# Substitutions in a minibinder against a rubber tree phosphotransfer protein

The starting design is an 84-residue minibinder modelled against the helical surface of a histidine-containing phosphotransfer protein from Hevea brasiliensis.

Target sequence: MENDPLRQQIATVKQSLLDEGTVEPHFFHLEQLQSPEDPNFLERAIGLLYTDSMKVTNDMERLLENQPVDFAAIIRLVQQLRGMSASLGAQKVKERVLALLGNCEQGHVERSKASLQVLKLELGTLKARLDPYFQLVRQARPANGAGGGPP

Starting design: MKEYKKEITLKYKGVTYYFLEDEDGDILMALADKEIFEEYKEDVEDEYFYDKNGEGYEFSNKILSKLIYERLKELEEKEEKEKK

Folding the sequences together gives this model.
């Protein structure tokens, strides 16, 4: 069975994600690790980034309000996000993490606060762009619902 | 006296993945870019971070890295058996 319009839409969204630098090709290489037994592997893997980044960025916000700012603690948290975003191929998130890292290393409190907010926005954008992609992929799955069609 | 960290390379469908394993067999990182792997492996730590209440939590990157590694090993084994 061919879902040509749906498959074309998936290809268009995938290309847009690559062209805008939201993800690197490595992100979609991870998609190849999925199987009928674990069809949501990639979605589950990116979910680890979402969960961890929420906690880590909240901790960074609190640490940036301290006087004086403990940049060593913040840098350790930023390095964790750097590793995860690199492993997943989340290129724009990685870029924002690197910008935040640079500001923290230079001890620039206000620049660090600003780049943290940009990072948080980028994480939200990543999720907003990937959720529709995964929705399309699920719709394109060859298996029909066993209990009947949706309303 | 320093803990040994072992480098592992796995290839699947034309993509090379680079892993760093500690002496306990824990996968500390997983990257598909050699240049980034060589840079990051010097900075990776297998430690807990502590929140404002003094409670520790595990590196999520370690959890993600293990997930990728184990899945690749499973797929490699399936391919090897299917060739026989």
């Amino acid at each position: 069975m061919e879902n040509d319009p749906l498959r074309q839409q998936i290809a268009t969204v995938k290309q847009s994600l690559l062209d805008e630098g939201t993800v690197e090709p490595h992100f979609f290489h991870l998609e190849q690790l999925q199987s009928p037994e674990d069809p949501n592997f990639l979605e589950r893997a990116i979910g680890l980034l979402y969960t961890d980044s929420m906690k880590v960025t909240n901790d960074m916000e609190r640490l940036l309000e301290n006087q004086p700012v403990d940049f060593a603690a913040i840098i350790r948290l930023v390095q964790q996000l750097r590793g995860m975003s690199a492993s997943l191929g989340a290129q724009k998130v990685k870029e924002r993490v690197l910008a935040l890292l640079g500001n923290c290393e230079q001890g620039h409190v206000e620049r660090s606060k600003a780049s943290l907010q940009v990072l948080k926005l980028e994480l939200g954008t990543l999720k907003a762009r990937l959720d529709p992609y995964f929705q399309l992929v699920r719709q394109a799955r060859p298996a029909n619902g066993a209990g009947g069609g949706p309303p | 006296m320093k803990e040994y960290k072992k480098e592992i390379t796995l290839k699947y469908k034309g993509v090379t993945y680079y892993f760093l394993e500690d002496e306990d067999g824990d996968i500390l990182m997983a990257l598909a870019d050699k240049e980034i792997f060589e840079e990051y492996k010097e900075d990776v730590e297998d430690e807990y971070f502590y929140d404002k209440n003094g409670e520790g939590y595990e590196f999520s990157n370690k959890i993600l890295s293990k997930l990728i590694y184990e899945r690749l090993k499973e797929l490699e084994e399936k391919e090897e058996k299917e060739k026989k």

The binder's second helix lies across target L33, F41, A45, L48 and M84. Its first helix meets target Q79, R82 and G83, while its strands reach target H29 and S87 on one side and D59 and L77 on the other.

All structures and changes in binding here are computed, not measured. Each design is made from, and compared with, the best one so far, called the template. Substitutions always refer to the binder.

## D43L

Binder D43, in the first helix, grazes target Q79. With D43L, predicted binding comes out about equal to the template's. Leucine rests more fully against Q79, but covering this polar side chain apparently earns little, and the template stays.

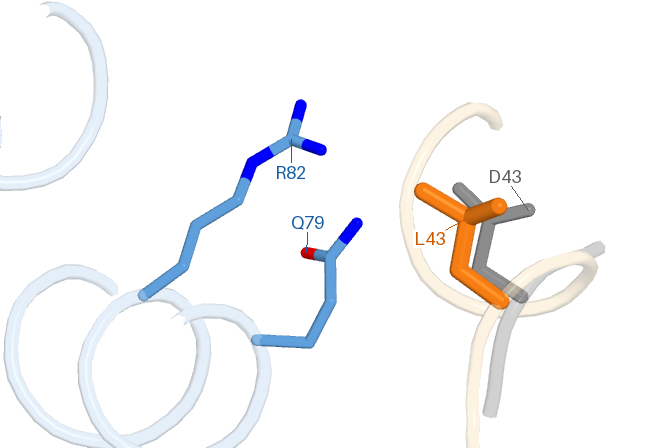
D43L beside target Q79 and R82, with the old side chain gray, the new one orange and target residues blue. Dashes in these pictures mark polar contacts in a single prediction; the discussion ignores those that don't recur across predictions.

## L75I

Binder L75, in the second helix, contacts target L33. Following L75I, computed binding is essentially unaltered. Isoleucine keeps that contact, suggesting that either aliphatic shape serves. The substitution is not kept.

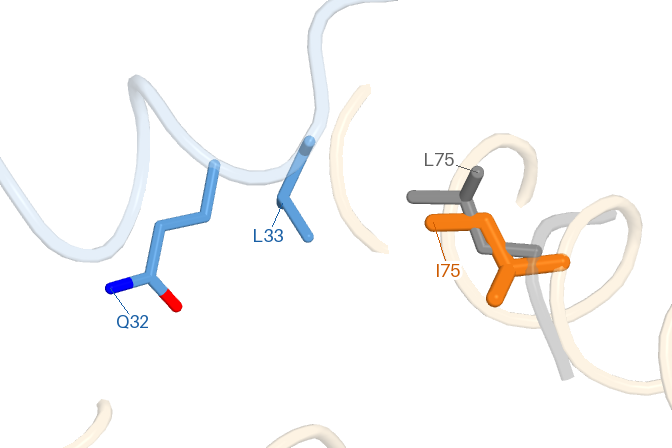
L75I with target Q32 and L33.

## R71Y

Binder R71, in the second helix, lies against target L33 and F41 and hydrogen-bonds to S35 and the L33 backbone. After R71Y, the binder is predicted to hold the target more loosely, so the template stays. The variant has no reliable modelled pose, but a rigid ring probably cannot reproduce arginine's reach and multiple hydrogen bonds.

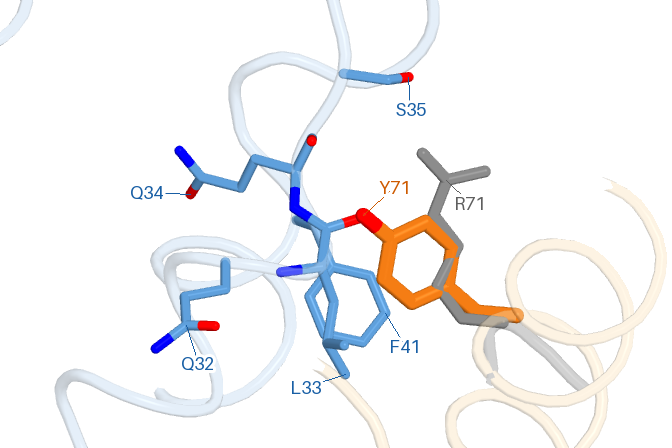
R71Y laid onto the earlier design's pose, with target L33, S35 and F41.

## F49Y

Binder F49, in the fourth strand, sits against target L77. Once F49Y is introduced, the binder is expected to bind much as before. Tyrosine retains L77 and hydrogen-bonds to target D59, but binder Y57 loses its own bond to D59. One bond may simply replace another, and F49 is retained.

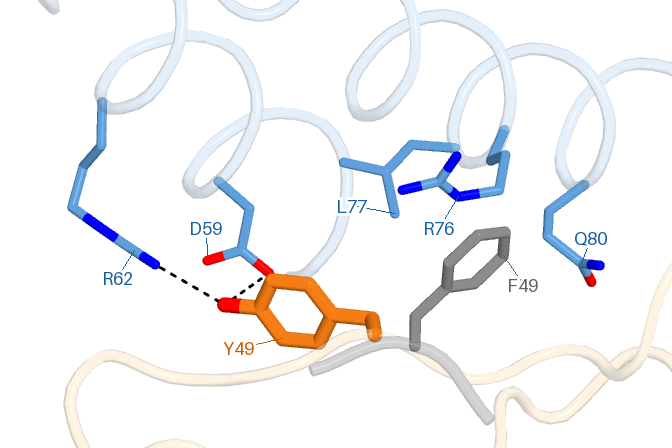
F49Y with target D59 and L77.

## I36V

Binder I36, in the first helix, only brushes target A86 and K94. With I36V, predicted binding roughly matches the template's. Valine makes no persistent target contact, so the original ones probably contribute little. The template stays.

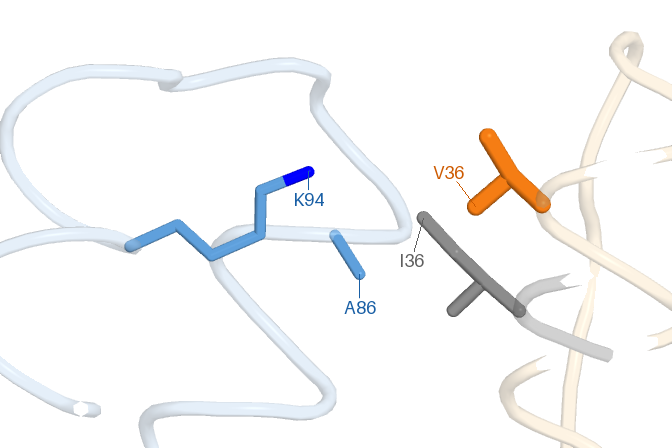
I36V with target A86 and K94.

## Y40M

Binder Y40, in the first helix, covers target G83 and hydrogen-bonds to the backbone of Q79. Following Y40M, computed binding is enhanced, and this design becomes the template. Methionine gives up the hydrogen bond but lies against both R82 and G83 of the target. Glycine leaves a shallow spot on a helix, which a flexible nonpolar chain may fit better than a ring.

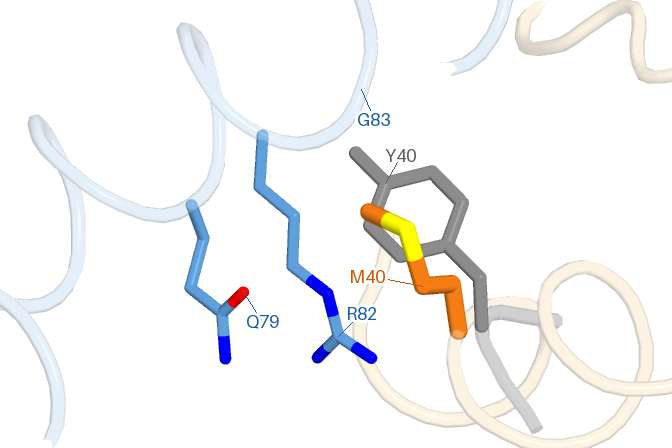
Y40M with target Q79, R82 and G83.

## R71V

In this template, binder R71 contacts target L33 and F41 and forms a salt bridge with D38, although it is also near the positive R44. After R71V, the binder is predicted to hold the target far more loosely, and R71 is retained. Valine still touches L33 and F41 but cannot pair with D38. Together with R71Y, this suggests that nonpolar contact cannot replace arginine's polar interactions.

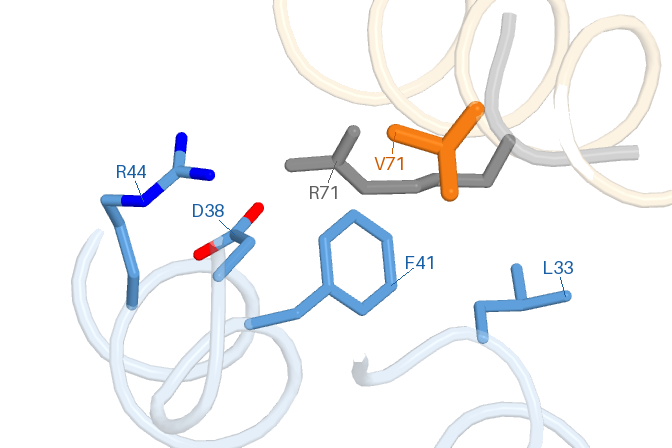
R71V with target L33, D38, F41 and R44.

## D51L

Binder D51, in the fourth strand, lies just within reach of target D59 and R62. Once D51L is introduced, the binder is expected to bind more tightly, making this the new template. Leucine only skims target R62, L63 and A73, while binder Y17, N61 and L64 gain contacts elsewhere. Removing a negative charge near target D59 may help, although the light local contacts do not settle the cause.

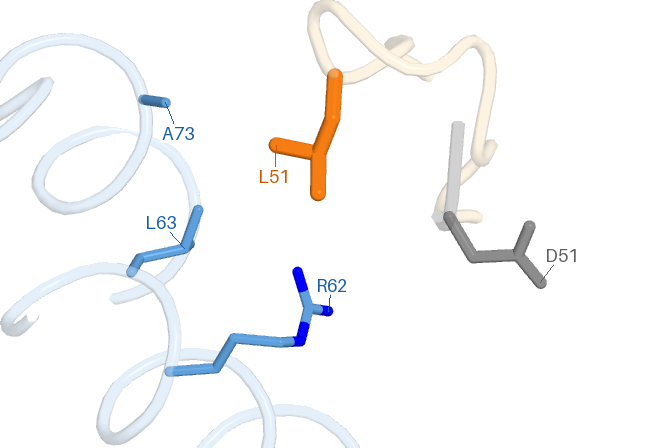
D51L with target R62, L63 and A73, the old binder laid onto the new pose.

## A30D/Y57T/I68V/L75V

Binder A30, in the third strand, hydrogen-bonds through its backbone to target S87. Binder Y57, in the fifth, contacts target K55, D59 and L77 and hydrogen-bonds to D59. In the second helix, I68 and L75 meet target L30 and L33, respectively.

With all four substitutions, predicted binding comes out far weaker, and the template stays. No dependable pose emerges. Shortening three side chains while adding a charge near target S87 could be costly, but their effects cannot be separated.

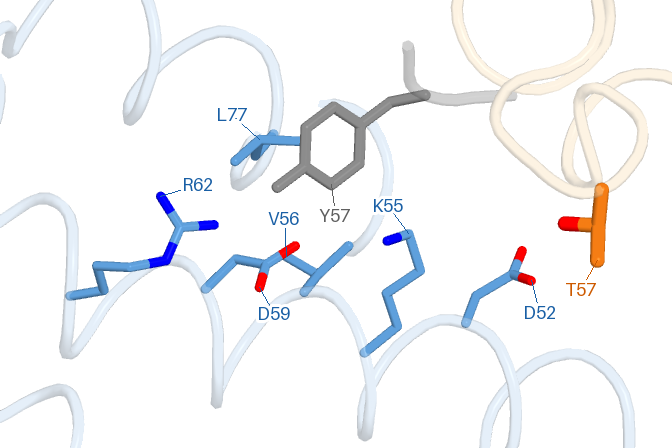
Y57T laid onto the earlier design's pose, with target K55, D59 and L77.

## Y57L

Binder Y57 spans target K55, D59 and L77, with a hydrogen bond to D59. Following Y57L, computed binding is reduced, and the template is unchanged. Leucine instead meets target D52, V56 and Q80, and binder F49 and F59 both lose target L77. In this background, the tyrosine may help seat its aromatic neighbours.

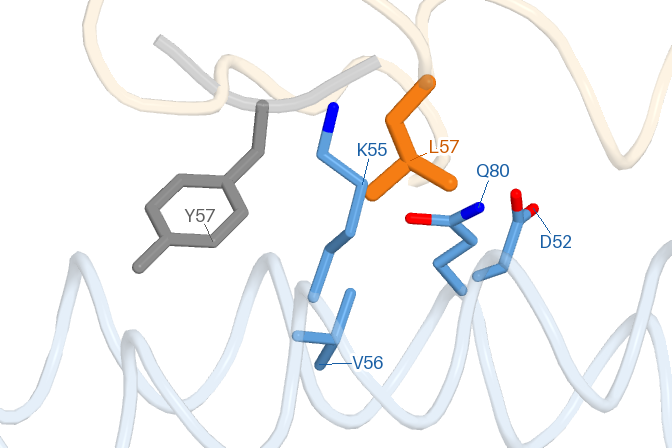
Y57L with target D52, K55, V56 and Q80, the old binder laid onto the new pose.

## A32P/I36L/Y57L/I63A

Binder A32, in a loop, touches target H26, and I36 grazes target A86 and K94. Binder Y57 makes the contacts just described, and I63, in the second helix, rests on target L48. After these substitutions, the binder is predicted to hold the target more tightly, and all four enter the template.

Binder P32 contacts target H26 and S87, and L57 lies against target D59. Binder L36 lightly touches target R82 and A86, as A63 does target L48. Binder Y17 trades target H29 for S87, hydrogen-bonding to its backbone, and V15 gains target L33. Proline may steady the loop, but no substitution can be credited individually. Y57L, unfavorable alone, is either offset or better accommodated here.

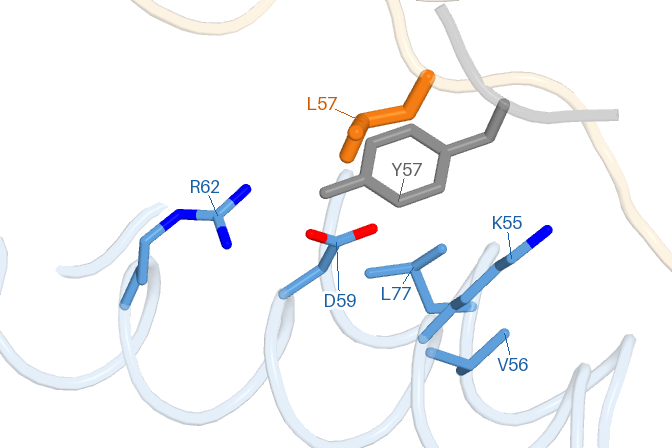
Y57L with target V56, D59 and L77.

## V44I

Binder V44 occupies a loop and has no lasting target contact. Once V44I is introduced, the binder is expected to bind about as before. Isoleucine also fails to engage the target, which probably explains the result. V44 is retained.

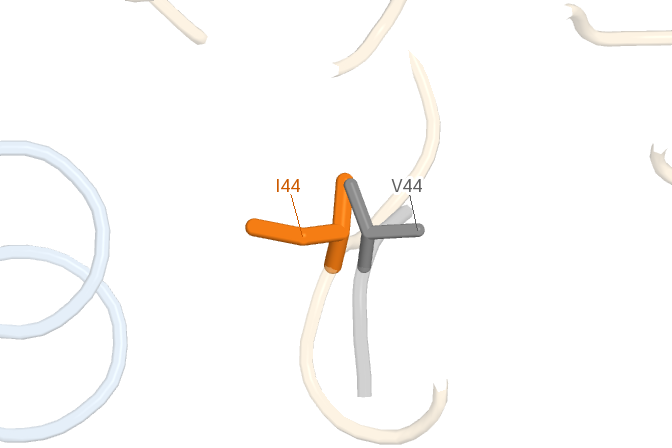
V44I, with no target residue close enough to be drawn.

## Y12H/L36I/E45D/L57Y

Binder Y12, in the first strand, contacts target L33, and L36 skims target R82 and A86. The binder's loop residue E45 forms a salt bridge with target R76, and its L57 meets target D59.

With these substitutions, predicted binding comes out far weaker, and none is kept. Binder H12 scarcely reaches target L33, the shorter D45 loses the salt bridge, and Y17 loses hydrogen bonds to target H26 and S87. These losses plausibly outweigh binder I36 settling against target A86 and Y57 recovering its former contacts, although no single cause is isolated.

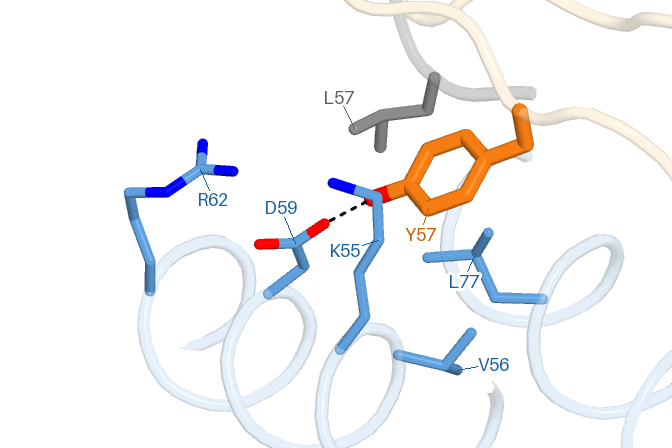
L57Y with target K55, D59 and L77.

## P32F/E58K/L67Q/K78E

Binder P32 touches target H26 and S87, and E58, in the fifth strand, grazes target Q80. In the second helix, L67 nestles among target F41, R44, A45 and L48, and K78 forms a salt bridge with target E37.

Following these substitutions, computed binding is greatly reduced, so the template stays. Binder F32 keeps only target H26, Q67 keeps only target F41, and K58 and E78 make no stable contact. A polar residue on a largely nonpolar patch and a broken charge pair are both plausible contributors.

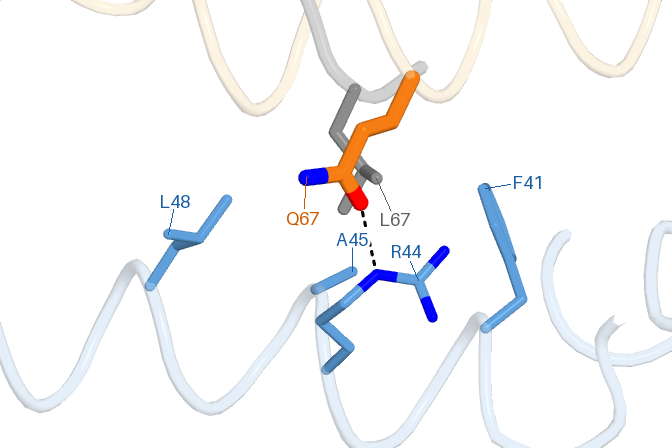
L67Q with target F41, R44, A45 and L48.

## F49L/F59A/L64D/R71E

Binder F49 now contacts target A73 and R76, and the loop residue F59 covers target Q80. Binder L64, in the second helix, sits among target A45, L48, M84 and L88, while R71 bonds to target S35, D38 and the L33 backbone.

After these substitutions, the binder is predicted to hold the target far more loosely, and all are discarded. Binder L49 disengages, A59 and D64 keep only marginal contacts, and E71 faces the like charge of target D38. Both acids look chemically ill-suited, but their shares of the loss are unknown.

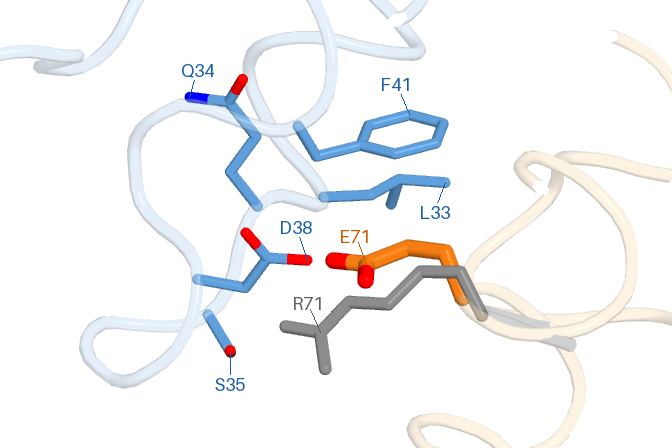
R71E with target L33, S35, D38 and F41.

## D43L

In the present template, binder D43 has no persistent target contact. Once D43L is introduced, the binder is expected to bind much as before. Leucine again reaches target Q79, a contact that appears to matter little in either background. D43 stays.

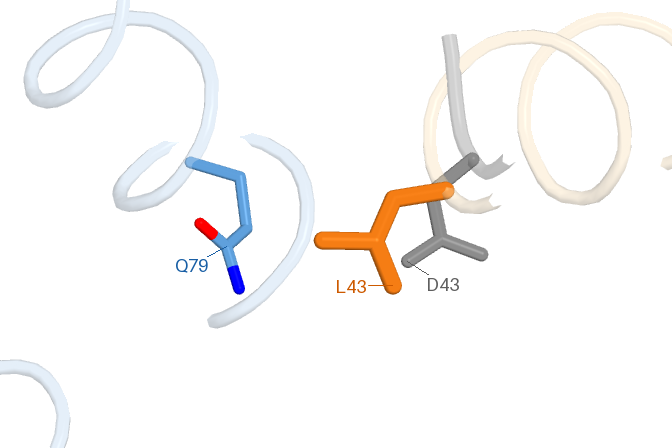
D43L with target Q79.

## P32I

Binder P32 lies against target H26 and S87. With P32I, predicted binding comes out weaker, and proline is retained. Isoleucine keeps only H26, binder Y17 loses its hydrogen bonds to target H26 and S87, and binder V15 loses target L33. P32F was accompanied by similar losses, suggesting that a compact residue here lets the nearby strand sit close.

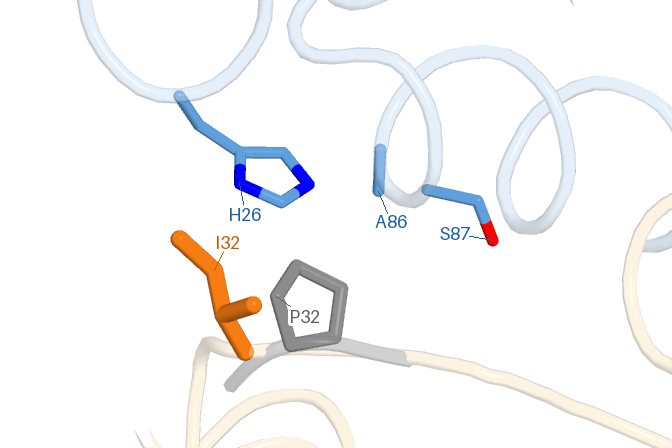
P32I with target H26, A86 and S87.

## D46N

Binder D46, in a loop, makes no steady contact with the target. Following D46N, computed binding is essentially unaltered, and the template stays. Asparagine is equally detached, so this charge seems unimportant.

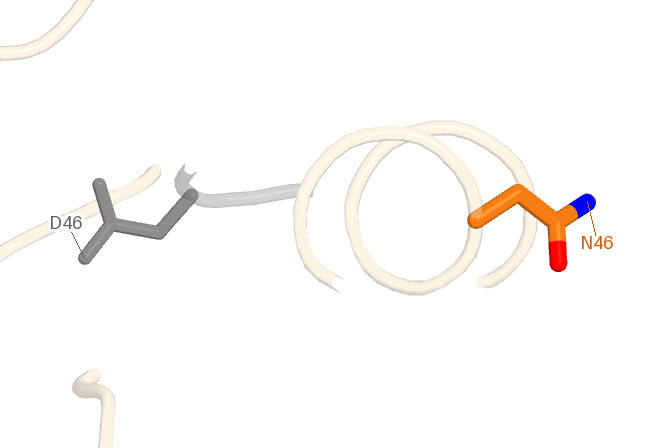
D46N with the old binder laid onto the new pose and no target residue close enough to be drawn.

## The resulting design

The best design carries A32P/I36L/Y40M/D51L/Y57L/I63A. It has a confidently modelled interface and is predicted to bind far better than the starting design.

Final sequence: MKEYKKEITLKYKGVTYYFLEDEDGDILMALPDKELFEEMKEDVEDEYFYLKNGEGLEFSNKALSKLIYERLKELEEKEEKEKK

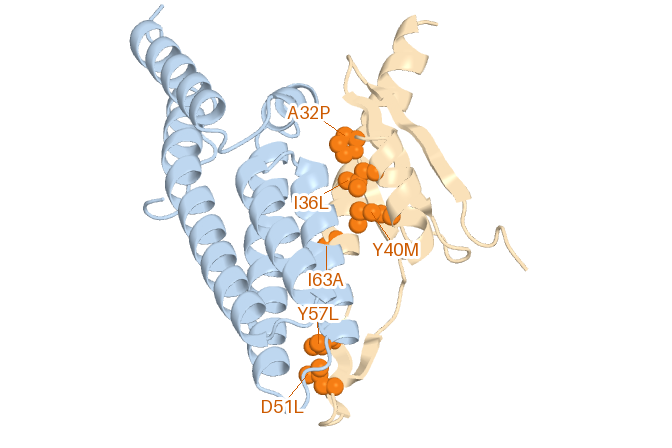
The final complex, with the target pale blue, the binder pale orange and side chains that differ from the start as orange spheres.

## What the predictions favor

The predictions favor a nonpolar second helix, with binder L64 and L67 covering target F41, A45, L48, M84 and L88, bordered by arginine at binder position 71 to engage target L33, S35 and D38. Single substitutions support that arginine, along with methionine over tyrosine at binder position 40, leucine over aspartate at 51 and proline over isoleucine at 32. In the final model, binder Y17 also bonds to target H26 and S87, and Y12, V15, L72 and L75 surround target L33.

Predicted binding falls sharply in designs that put polar residues at binder positions 64 or 67, or break the salt bridges from binder E45 to target R76 or binder K78 to target E37, although this evidence comes only from combined substitutions. Binder position 57 depends on context, with tyrosine preferred when it alone is varied. The modest changes tried singly at binder positions 36, 43, 44, 46, 49 and 75 offer little. The clearest changes to avoid are replacing binder R71 and putting a larger, branched side chain at position 32.